Designing a nanobody against the cell wall assembly regulator SMI1

The target is the cell wall assembly regulator SMI1 from Kribbella, possibly a single domain of it: MMDLNSFLVAYRSWLRGIVPGLDGAFRGPAEDAALDRYEDAVGAELPGELGQLWRIHDGEAGPEPSGGTIGGLVFLGVERSLSEWAMWSSIRAETSDADLQALSTFSESVPAEAVQSEYSAAGWLPILKESMEANYLGPDLAPGPGGVPGQVINFGRDEDRKVVISRSMSDLLGFLTSEAERGEFVVSSVHPGGQPVLAHRRGRLISVLCDLAESRGPLA

The starting nanobody, numbered sequentially along its chain rather than by an antibody scheme: QVQLQESGGGLVQAGGSLRLSCAASGHTIILKHMGWFRQAPGKEREFVGAIHSSDVSASYADSVKDRFTISRDNAKNTVYLEMNNLKPEDTAVYYCAAGFSKLGYWKEEEEYQYWGQGTQVTVSS

Computed backbone of the complex, before any changes:
């Protein structure tokens, strides 16, 4: 496993040069009690690198809309990630089995059988979020037969085609750091009230990552 | 569970206007489109119009085109039907409906999983 702290230091060094105010939104470390509550709520041990990530930074500060500290995506801390997870848990519990099955018919997996054919699953942990949307990147703890636990996928309201984007959050962050250093991110707009919005030069970041991973295999 | 509640129906003179509202509650994030159907006494329920979550476009039945407008307030999870230049033929129970299909066949009742109780609109001569 690559050193997550080294990736974050490099990424933040780049971000300070481009959008200093957005770099300032990274929070300090999560407390162990918050991580314990998260594991209790989701009913699974976190991948070790996710616990390590949150012990470096507990997501980003501030409300949405956000410019998105990680390539234009909102970096969710422990409590915000759990809040998103719990909302989806409530949707799964309170939507009829017939409707959930119908919604799940739109799900696709790339590669085939790597991601379970569900609209929403308890094993999908929301870590990076599109601001003001319900679309995420995060680890998949209960993949299909063709997948690996801890693989990073896209999921959410509008993410019917699920793609294995990276083998781990560490690989994803290393890739995003390389993209940043290559100049693939731009400031695309400024929100009312002040924070610049990062975007990938090729468009919507989740779509770009899905396209790249479909073409090349999991990104690193 | 998603629930839909219509309001705003009533009695109006021909040439008049009404605005119907449909408030969605529950886990509305799953909805991809909302629409209006109507049923006159002794007739089959028919499509009036619908609006999509993917863009601001709306589709209308030919009989109401240019007289009716559908709009949406995302903050309130509410869809409106603004009916202008009403005719006696517009007299019906108006139903709000919502669905999660992405296939674009929103004129078809089968594309709507959730339905309101209906609200009466009566247009007098």
């Amino acid at each position: 496993m690559m050193d997550l702290n080294s990736f974050l230091v490099a990424y933040r060094s780049w971000l300070r040069g481009i959008v200093p105010g957005l770099d300032g939104a990274f929070r300090g470390p999560a407390e162990d009690a918050a991580l314990d509550r998260y594991e209790d709520a989701v009913g699974a041990e976190l991948p070790g690198e996710l616990g390590q990530l949150w012990r470096i930074h507990d997501g980003e500060a501030g409300p949405e809309p956000s410019g998105g500290t990680i390539g234009g995506l909102v970096f969710l801390g422990v409590e915000r990630s759990l809040s998103e997870w719990a909302m989806w848990s409530s949707i799964r519990a309170e939507t009829s089995d017939a409707d959930l099955q119908a919604l799940s018919t739109f799900s696709e997996s790339v590669p085939a059988e790597a991601v379970q054919s569900e609209y929403s699953a308890a094993g999908w942990l929301p870590i990076l979020k599109e601001s003001m949307e319900a679309n995420y990147l995060g680890p998949d703890l209960a993949p299909g037969p063709g997948g690996v636990p801890g693989q990073v996928i896209n999921f959410g309201r509008d993410e019917d085609r699920k793609v294995v984007i990276s083998r781990s959050m560490s690989d994803l962050l290393g890739f995003l750091t390389s993209e940043a250093e290559r100049g693939e991110f731009v400031v695309s707009s400024v929100h009312p009230g002040g924070q610049p919005v990062l975007a990938h030069r090729r468009g919507r970041l989740i779509s770009v990552l899905c396209d790249l991973a479909e073409s090349r295999g999991p990104l690193a | 569970q998603v629930q839909l509640q219509e309001s705003g129906g009533g009695l109006v003179q021909a040439g008049g206007s009404l605005r119907l509202s449909c408030a969605a509650s529950g886990h509305t994030i799953i909805l991809k489109h909302m629409g209006w159907f109507r049923q006159a006494p002794g007739k089959e329920r028919e499509f009036v119009g619908a609006i999509h979550s993917s863009d601001v476009s709306a589709s209308y039945a030919d009989s109401v085109k240019d007289r009716f407008t559908i709009s949406r307030d995302n903050a309130k999870n509410t869809v409106y039907l603004e009916m202008n230049n009403l005719k006696p033929e517009d007299t019906a129970v108006y139903y709000c409906a919502a669905g999660f299909s992405k296939l674009g066949y929103w004129k078809e009742e089968e594309e709507y999983q959730y339905w309101g109780q209906g609200t009466q609109v009566t247009v007098s001569s």

All structures and effects on binding described here are computed predictions, not laboratory measurements.

1. Is a binder with arginine in place of Lys32, in CDR1, predicted to improve on the starting design, our first baseline? Yes, it is an improvement. Lys32 forms a salt bridge with the target's Asp158 and a hydrogen bond to the backbone of its Arg157, but lies close to that residue's positive charge. Arg32 keeps the hydrogen bond, pairs with target Asp160 instead and avoids the close approach of like charges. This better placement of charge may outweigh the loss of backbone hydrogen bonds from binder Ile29 and Leu31 to Arg157. The variant becomes the baseline.

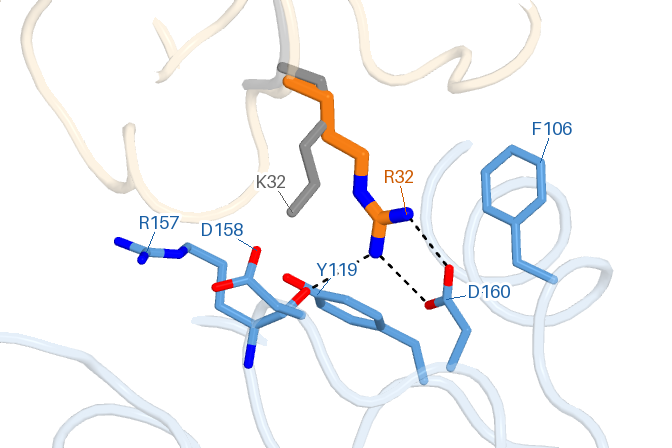
Arginine (orange) in place of Lys32 (gray), with target residues in blue, including Arg157, Asp158 and Asp160. Dashes in these pictures mark polar contacts in a single prediction; the text follows the consensus of the predictions, so the two can differ.

2. With threonine in place of Ile29 and tyrosine in place of Ile30, both in CDR1, is predicted binding better than the baseline's, worse or the same? Much worse. Ile29 packs against the target's Trp88, Ile91, Ala134 and Arg157, whereas the smaller, polar threonine reaches only Met87 and Trp88. Tyr30 keeps the contacts with target Leu103 and Tyr119 and adds Ile91. Elsewhere in the binder, Arg32 comes to rest on target Phe106 and His27 loses its hydrogen bond to target Ser90. Poorer hydrophobic packing at position 29 is a plausible cause, though this round cannot separate the mutations. Neither is kept.

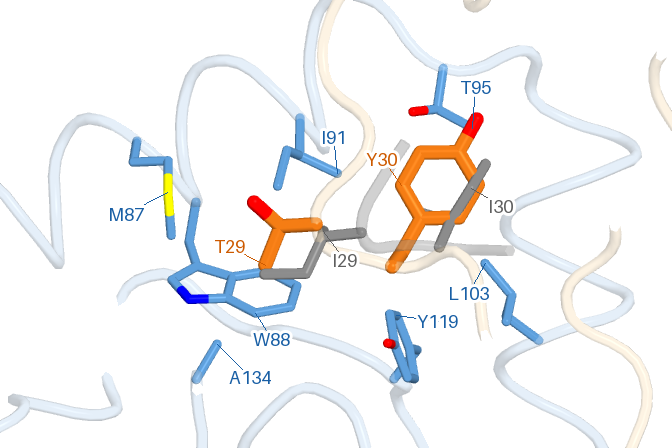
Threonine in place of Ile29 and tyrosine in place of Ile30, with target residues including Trp88, Ile91, Leu103 and Tyr119.

3. Where should a variant with threonine in place of Ala58 in CDR2 and proline in place of Lys102 in CDR3 rank in predicted binding? Above the baseline. Position 58 has no lasting contact with the target in either form. Position 102 trades a salt bridge with target Asp160 for packing against target Phe106, an aromatic surface that suits proline's nonpolar ring. The binder's Ser101 and Leu103 also meet Phe106, and its Arg32 gains a salt bridge with target Asp158, while its Ile30 loses touch with the target's Leu103. The packing around Phe106 may explain the gain, but proline is not tested alone. Both mutations are carried forward.

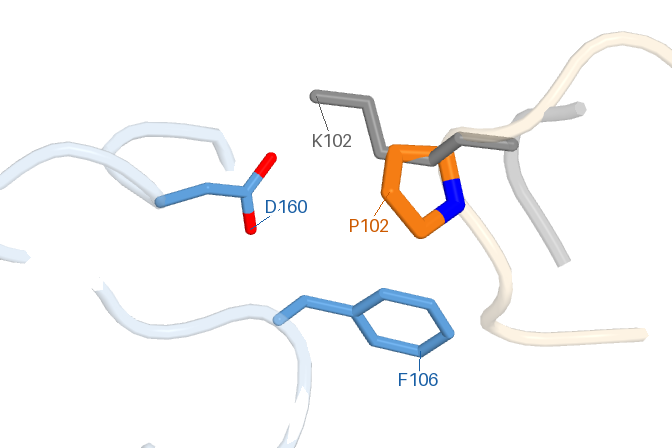
Proline in place of Lys102, with target Phe106 and Asp160.

4. Would you expect threonine in place of His33 in CDR1, together with leucine in place of Ser53 in CDR2, to loosen the binder's hold? No, the predicted hold tightens. Neither histidine nor threonine at 33 engages the target consistently, and position 53 merely goes from grazing target Asp158 to grazing Arg157. The clearer changes lie nearby: binder Ile29 and Leu31 regain their backbone hydrogen bonds to Arg157, and Ile30 returns to the target's Leu103, although the binder's own Leu103 leaves target Phe106. One or both mutations may help indirectly by settling CDR1. Both join the baseline.

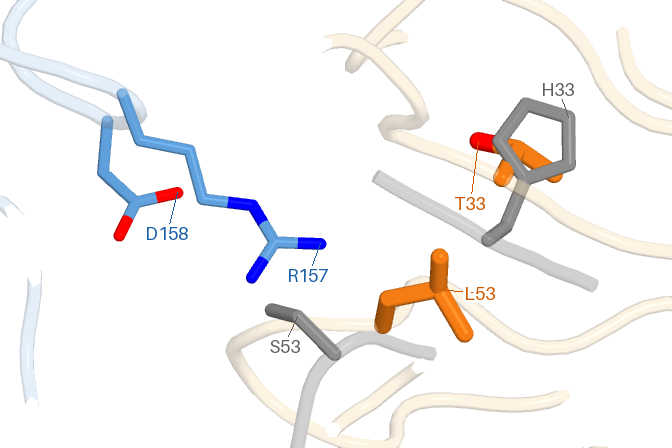
Leucine in place of Ser53 and threonine in place of His33, with target Arg157 and Asp158.

5. Is proline in place of Leu53 predicted to be an improvement on the baseline? No, it is a large step backward, and the variant cannot be placed on the target with confidence. Leucine only brushes target Arg157, so lost contact hardly explains the drop. Proline restricts the backbone and lacks an amide hydrogen, which could distort CDR2. Leu53 stays.

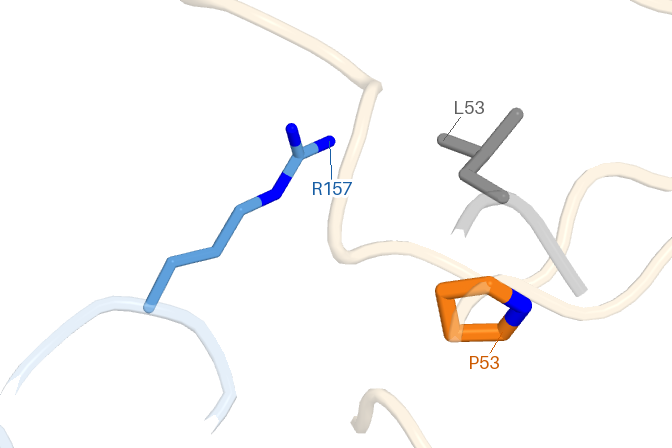
Proline in place of Leu53, laid onto the earlier design's pose, with target Arg157.

6. Does valine in place of Ile30 make predicted binding better, worse or the same? About the same. Valine is a carbon shorter but similarly branched and hydrophobic, and it rests on the same target residues, Leu103 and Tyr119. The extra carbon seems to matter little here. The baseline retains Ile30.

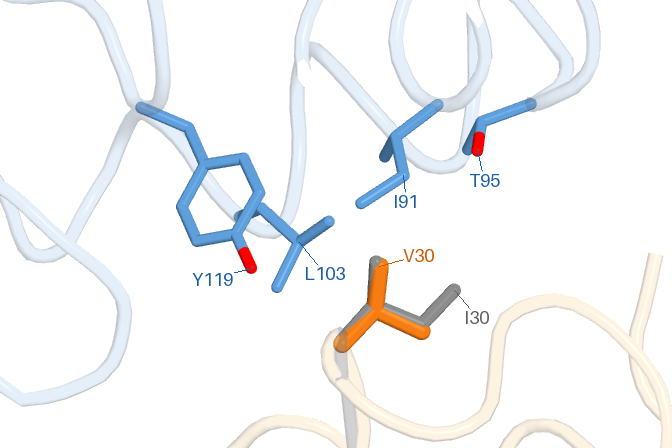
Valine in place of Ile30, with target Ile91, Thr95, Leu103 and Tyr119.

7. How should proline in place of Arg32, combined with threonine in place of Phe100 in CDR3, rank against the baseline? Far below it in predicted binding. No reliable binding position emerges. In the baseline, Arg32 pairs with target Asp160 and Phe100 lies against Asp99, Ala102 and Leu103 on a target helix. Proline cannot form a salt bridge and threonine offers much less surface than a phenyl ring, so either loss could be responsible. Both mutations are dropped.

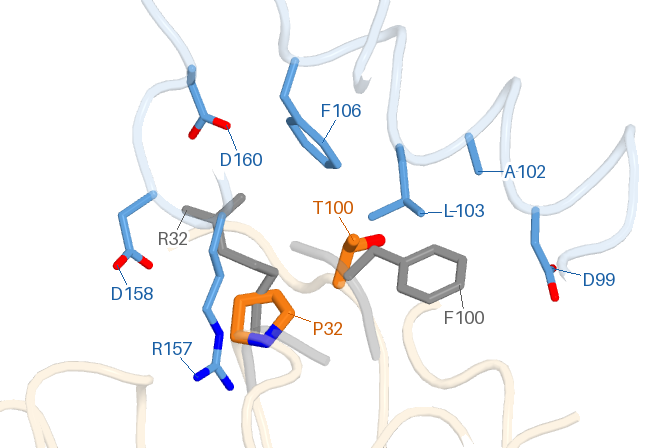
Threonine in place of Phe100 and proline in place of Arg32, laid onto the earlier design's pose, with target residues including Asp99, Ala102, Leu103 and Asp160.

8. Would you expect arginine in place of Leu53 to weaken the hold on the target? Yes, the predicted hold is far weaker, and the binder's placement is uncertain. The light contact of leucine with target Arg157 suggests that a positive charge here could be repelled, despite the target's nearby aspartates. That cannot account for the uncharged proline, however, so the broader inference is that this part of CDR2 is sensitive to substitution in ways its contacts do not reveal. The baseline stands.

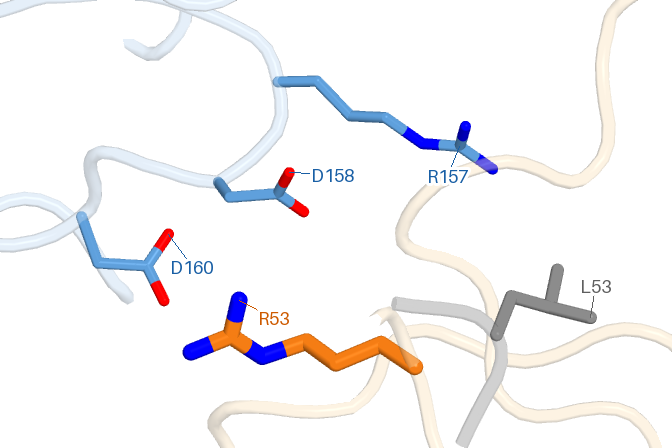
Arginine in place of Leu53, laid onto the earlier design's pose, with target Arg157, Asp158 and Asp160.

9. Is a variant with arginine in place of Phe100 and phenylalanine in place of Pro102 predicted to improve on the baseline? No, it falls far behind, with no dependable model of the complex. The pair disturbs both the packing of Phe100 on target Asp99, Ala102 and Leu103 and that of Pro102 on target Phe106. A charged side chain may suit the first patch poorly, and removing proline may change the shape of CDR3, but their shares of the loss are unknown. Neither is adopted.

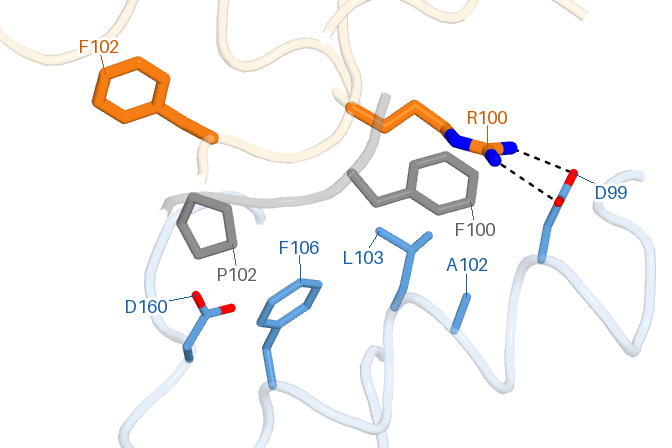
Arginine in place of Phe100 and phenylalanine in place of Pro102, with target Asp99, Ala102, Leu103, Phe106 and Asp160.

10. With glutamine in place of Leu53 and isoleucine in place of Pro102, is the binder predicted to do better, worse or the same? Far worse. It shifts on the target, so that Ile102 meets target Met87 rather than Phe106 and Gln53 finds no regular partner. Binder Ile29 and Leu31 lose their backbone hydrogen bonds to target Arg157, and binder Ser54 loses its hydrogen bond to target Asp158. Either mutation might have unsettled the loops that hold the original orientation. The baseline is unchanged.

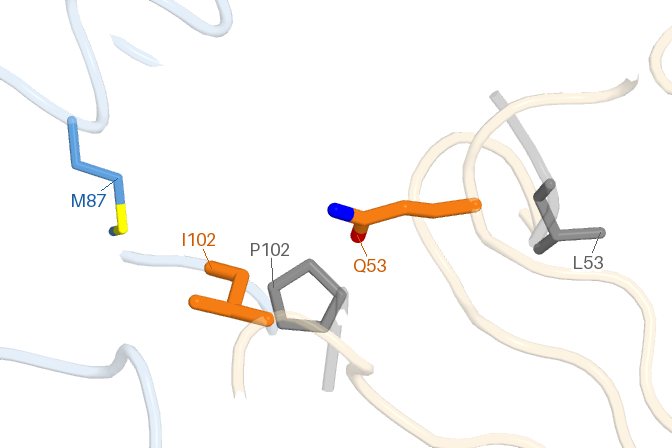
Isoleucine in place of Pro102 and glutamine in place of Leu53, with the old binder laid onto the new pose and target Met87 drawn.

11. Where do leucine in place of Ser54 in CDR2 and threonine in place of Ser101 in CDR3 put the design in predicted binding? Below the baseline. Leu54 packs on target Arg157 and Asp158 but cannot reproduce serine's side-chain hydrogen bond to Asp158. Thr101 loses the faint contact that serine has with target Phe106. Setting a hydrocarbon against charged residues at the cost of a hydrogen bond looks the likelier problem, although the mutations are only tested together. Both serines remain.

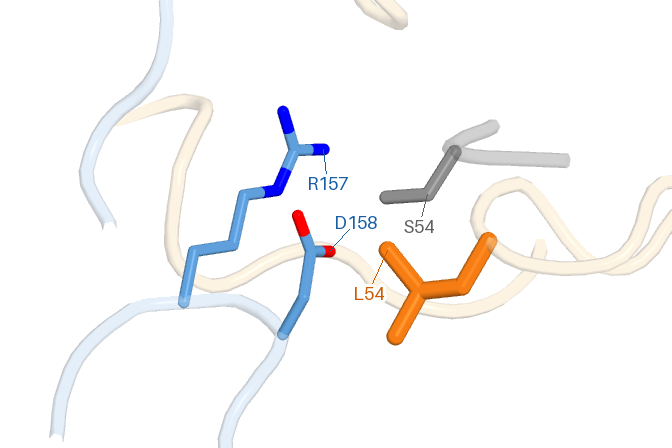
Leucine in place of Ser54, with target Arg157 and Asp158.

12. Would you expect leucine in place of Ile29 to loosen the binder's grip? No, the predicted grip is essentially unchanged. Leucine preserves the packing on target Trp88, Ile91, Ala134 and Arg157 and the backbone hydrogen bond to Arg157. It adds contact with target Met87 and a backbone hydrogen bond to target Tyr119, without evident benefit. This site appears to accept either shape of aliphatic side chain. Ile29 is retained.

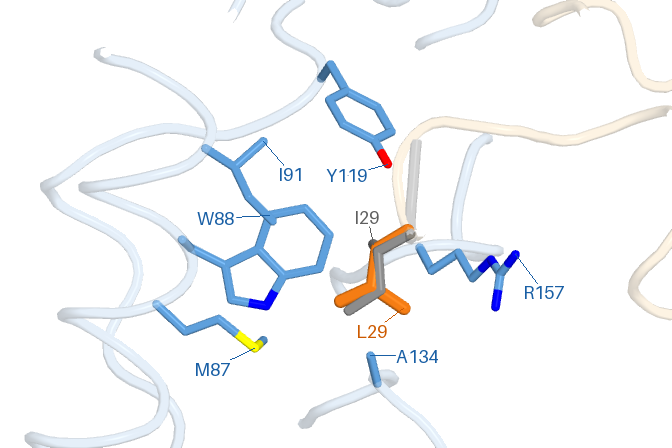
Leucine in place of Ile29, with target Met87, Trp88, Ile91, Tyr119, Ala134 and Arg157.

13. Is asparagine in place of Phe100 predicted to be a step up from the baseline? No, it is a large step down. The small, polar side chain still touches the target's Leu103 but loses Asp99 and Ala102. The rest of the binder rearranges too: Ile29 leaves target Trp88, Ile91 and Arg157, Ile30 moves onto Trp88 and Ile91, and Pro102 meets target Asp160. Since this mutation is made alone, it suggests that the phenyl ring anchors the wider interface, consistent with the losses in rounds 7 and 9. Phe100 stays.

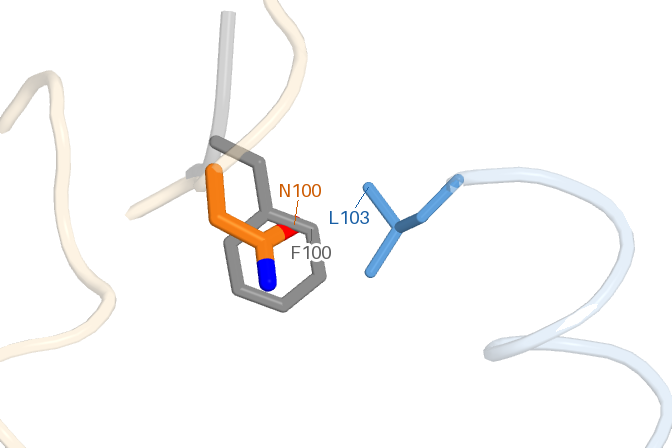
Asparagine in place of Phe100, with the old binder laid onto the new pose and target Leu103 drawn.

14. Is tyrosine in place of Ile30, on its own, better, worse or the same for predicted binding? Worse. The ring adds target Ile91 and Thr95 to the existing contacts with Leu103 and Tyr119, and the binder's Leu103 regains target Phe106. However, the backbone hydrogen bonds from binder Ile29 and Leu31 to target Arg157 disappear, as does the bond from binder Ser54 to target Asp158. Since isoleucine and valine both fit, tyrosine's bulk probably displaces the neighboring residues, and it may have contributed to the loss in round 2. It is not kept.

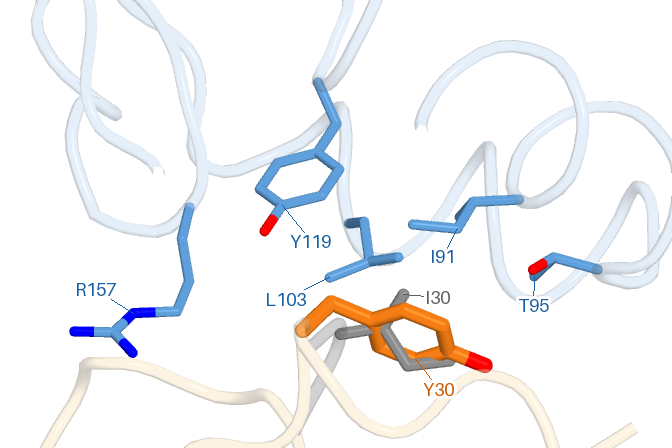
Tyrosine in place of Ile30, with target Ile91, Thr95, Leu103, Tyr119 and Arg157.

The best design overall is the one from round 4, carrying Arg32, Thr33, Leu53, Thr58 and Pro102. It is predicted to bind far better than the starting nanobody, and its interface is modelled with confidence.

Its sequence is: QVQLQESGGGLVQAGGSLRLSCAASGHTIILRTMGWFRQAPGKEREFVGAIHLSDVSTSYADSVKDRFTISRDNAKNTVYLEMNNLKPEDTAVYYCAAGFSPLGYWKEEEEYQYWGQGTQVTVSS

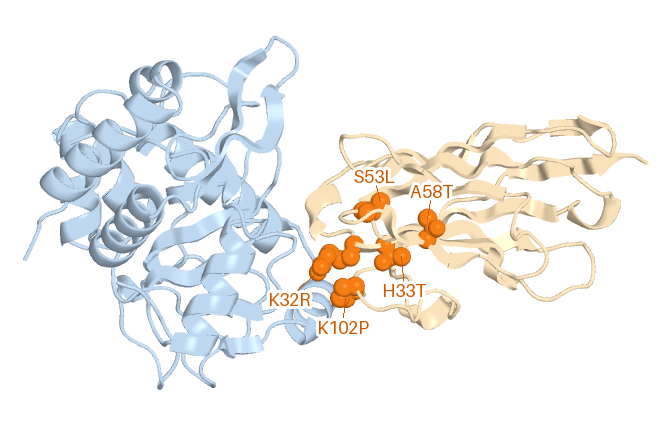
The whole final complex, with the target in pale blue, the binder in pale orange and the side chains that differ from the start as orange spheres.

For this target, the predictions favor hydrophobic packing on the helices combined with polar contacts to the loop holding Arg157, Asp158 and Asp160. On the hydrophobic side, the binder does best with isoleucine or leucine at 29 against target Trp88, Ile91 and Ala134, and with a compact isoleucine or valine at 30 against target Leu103 and Tyr119. Phenylalanine at 100 has the clearest support as an anchor. Proline at 102, against target Phe106, is also favored, though it is only ever changed alongside another position.

On the polar side, the predictions favor arginine at binder position 32 for target Asp160, serine at 54 for target Asp158, and a CDR1 backbone able to hydrogen bond to target Arg157. The final model also has binder His27 bonded to target Ser90 and Glu94, Tyr114 bonded to target Asp99, and framework Lys76 paired with target Glu133, none of them tested by mutation. The predictions argue against a bulky ring at 30, a small polar residue at 100, and proline or arginine at 53, where leucine is best left alone despite its slight contact. With less certainty, because they come in pairs, they also discourage threonine at 29, leucine at 54, glutamine at 53 and replacing the proline at 102.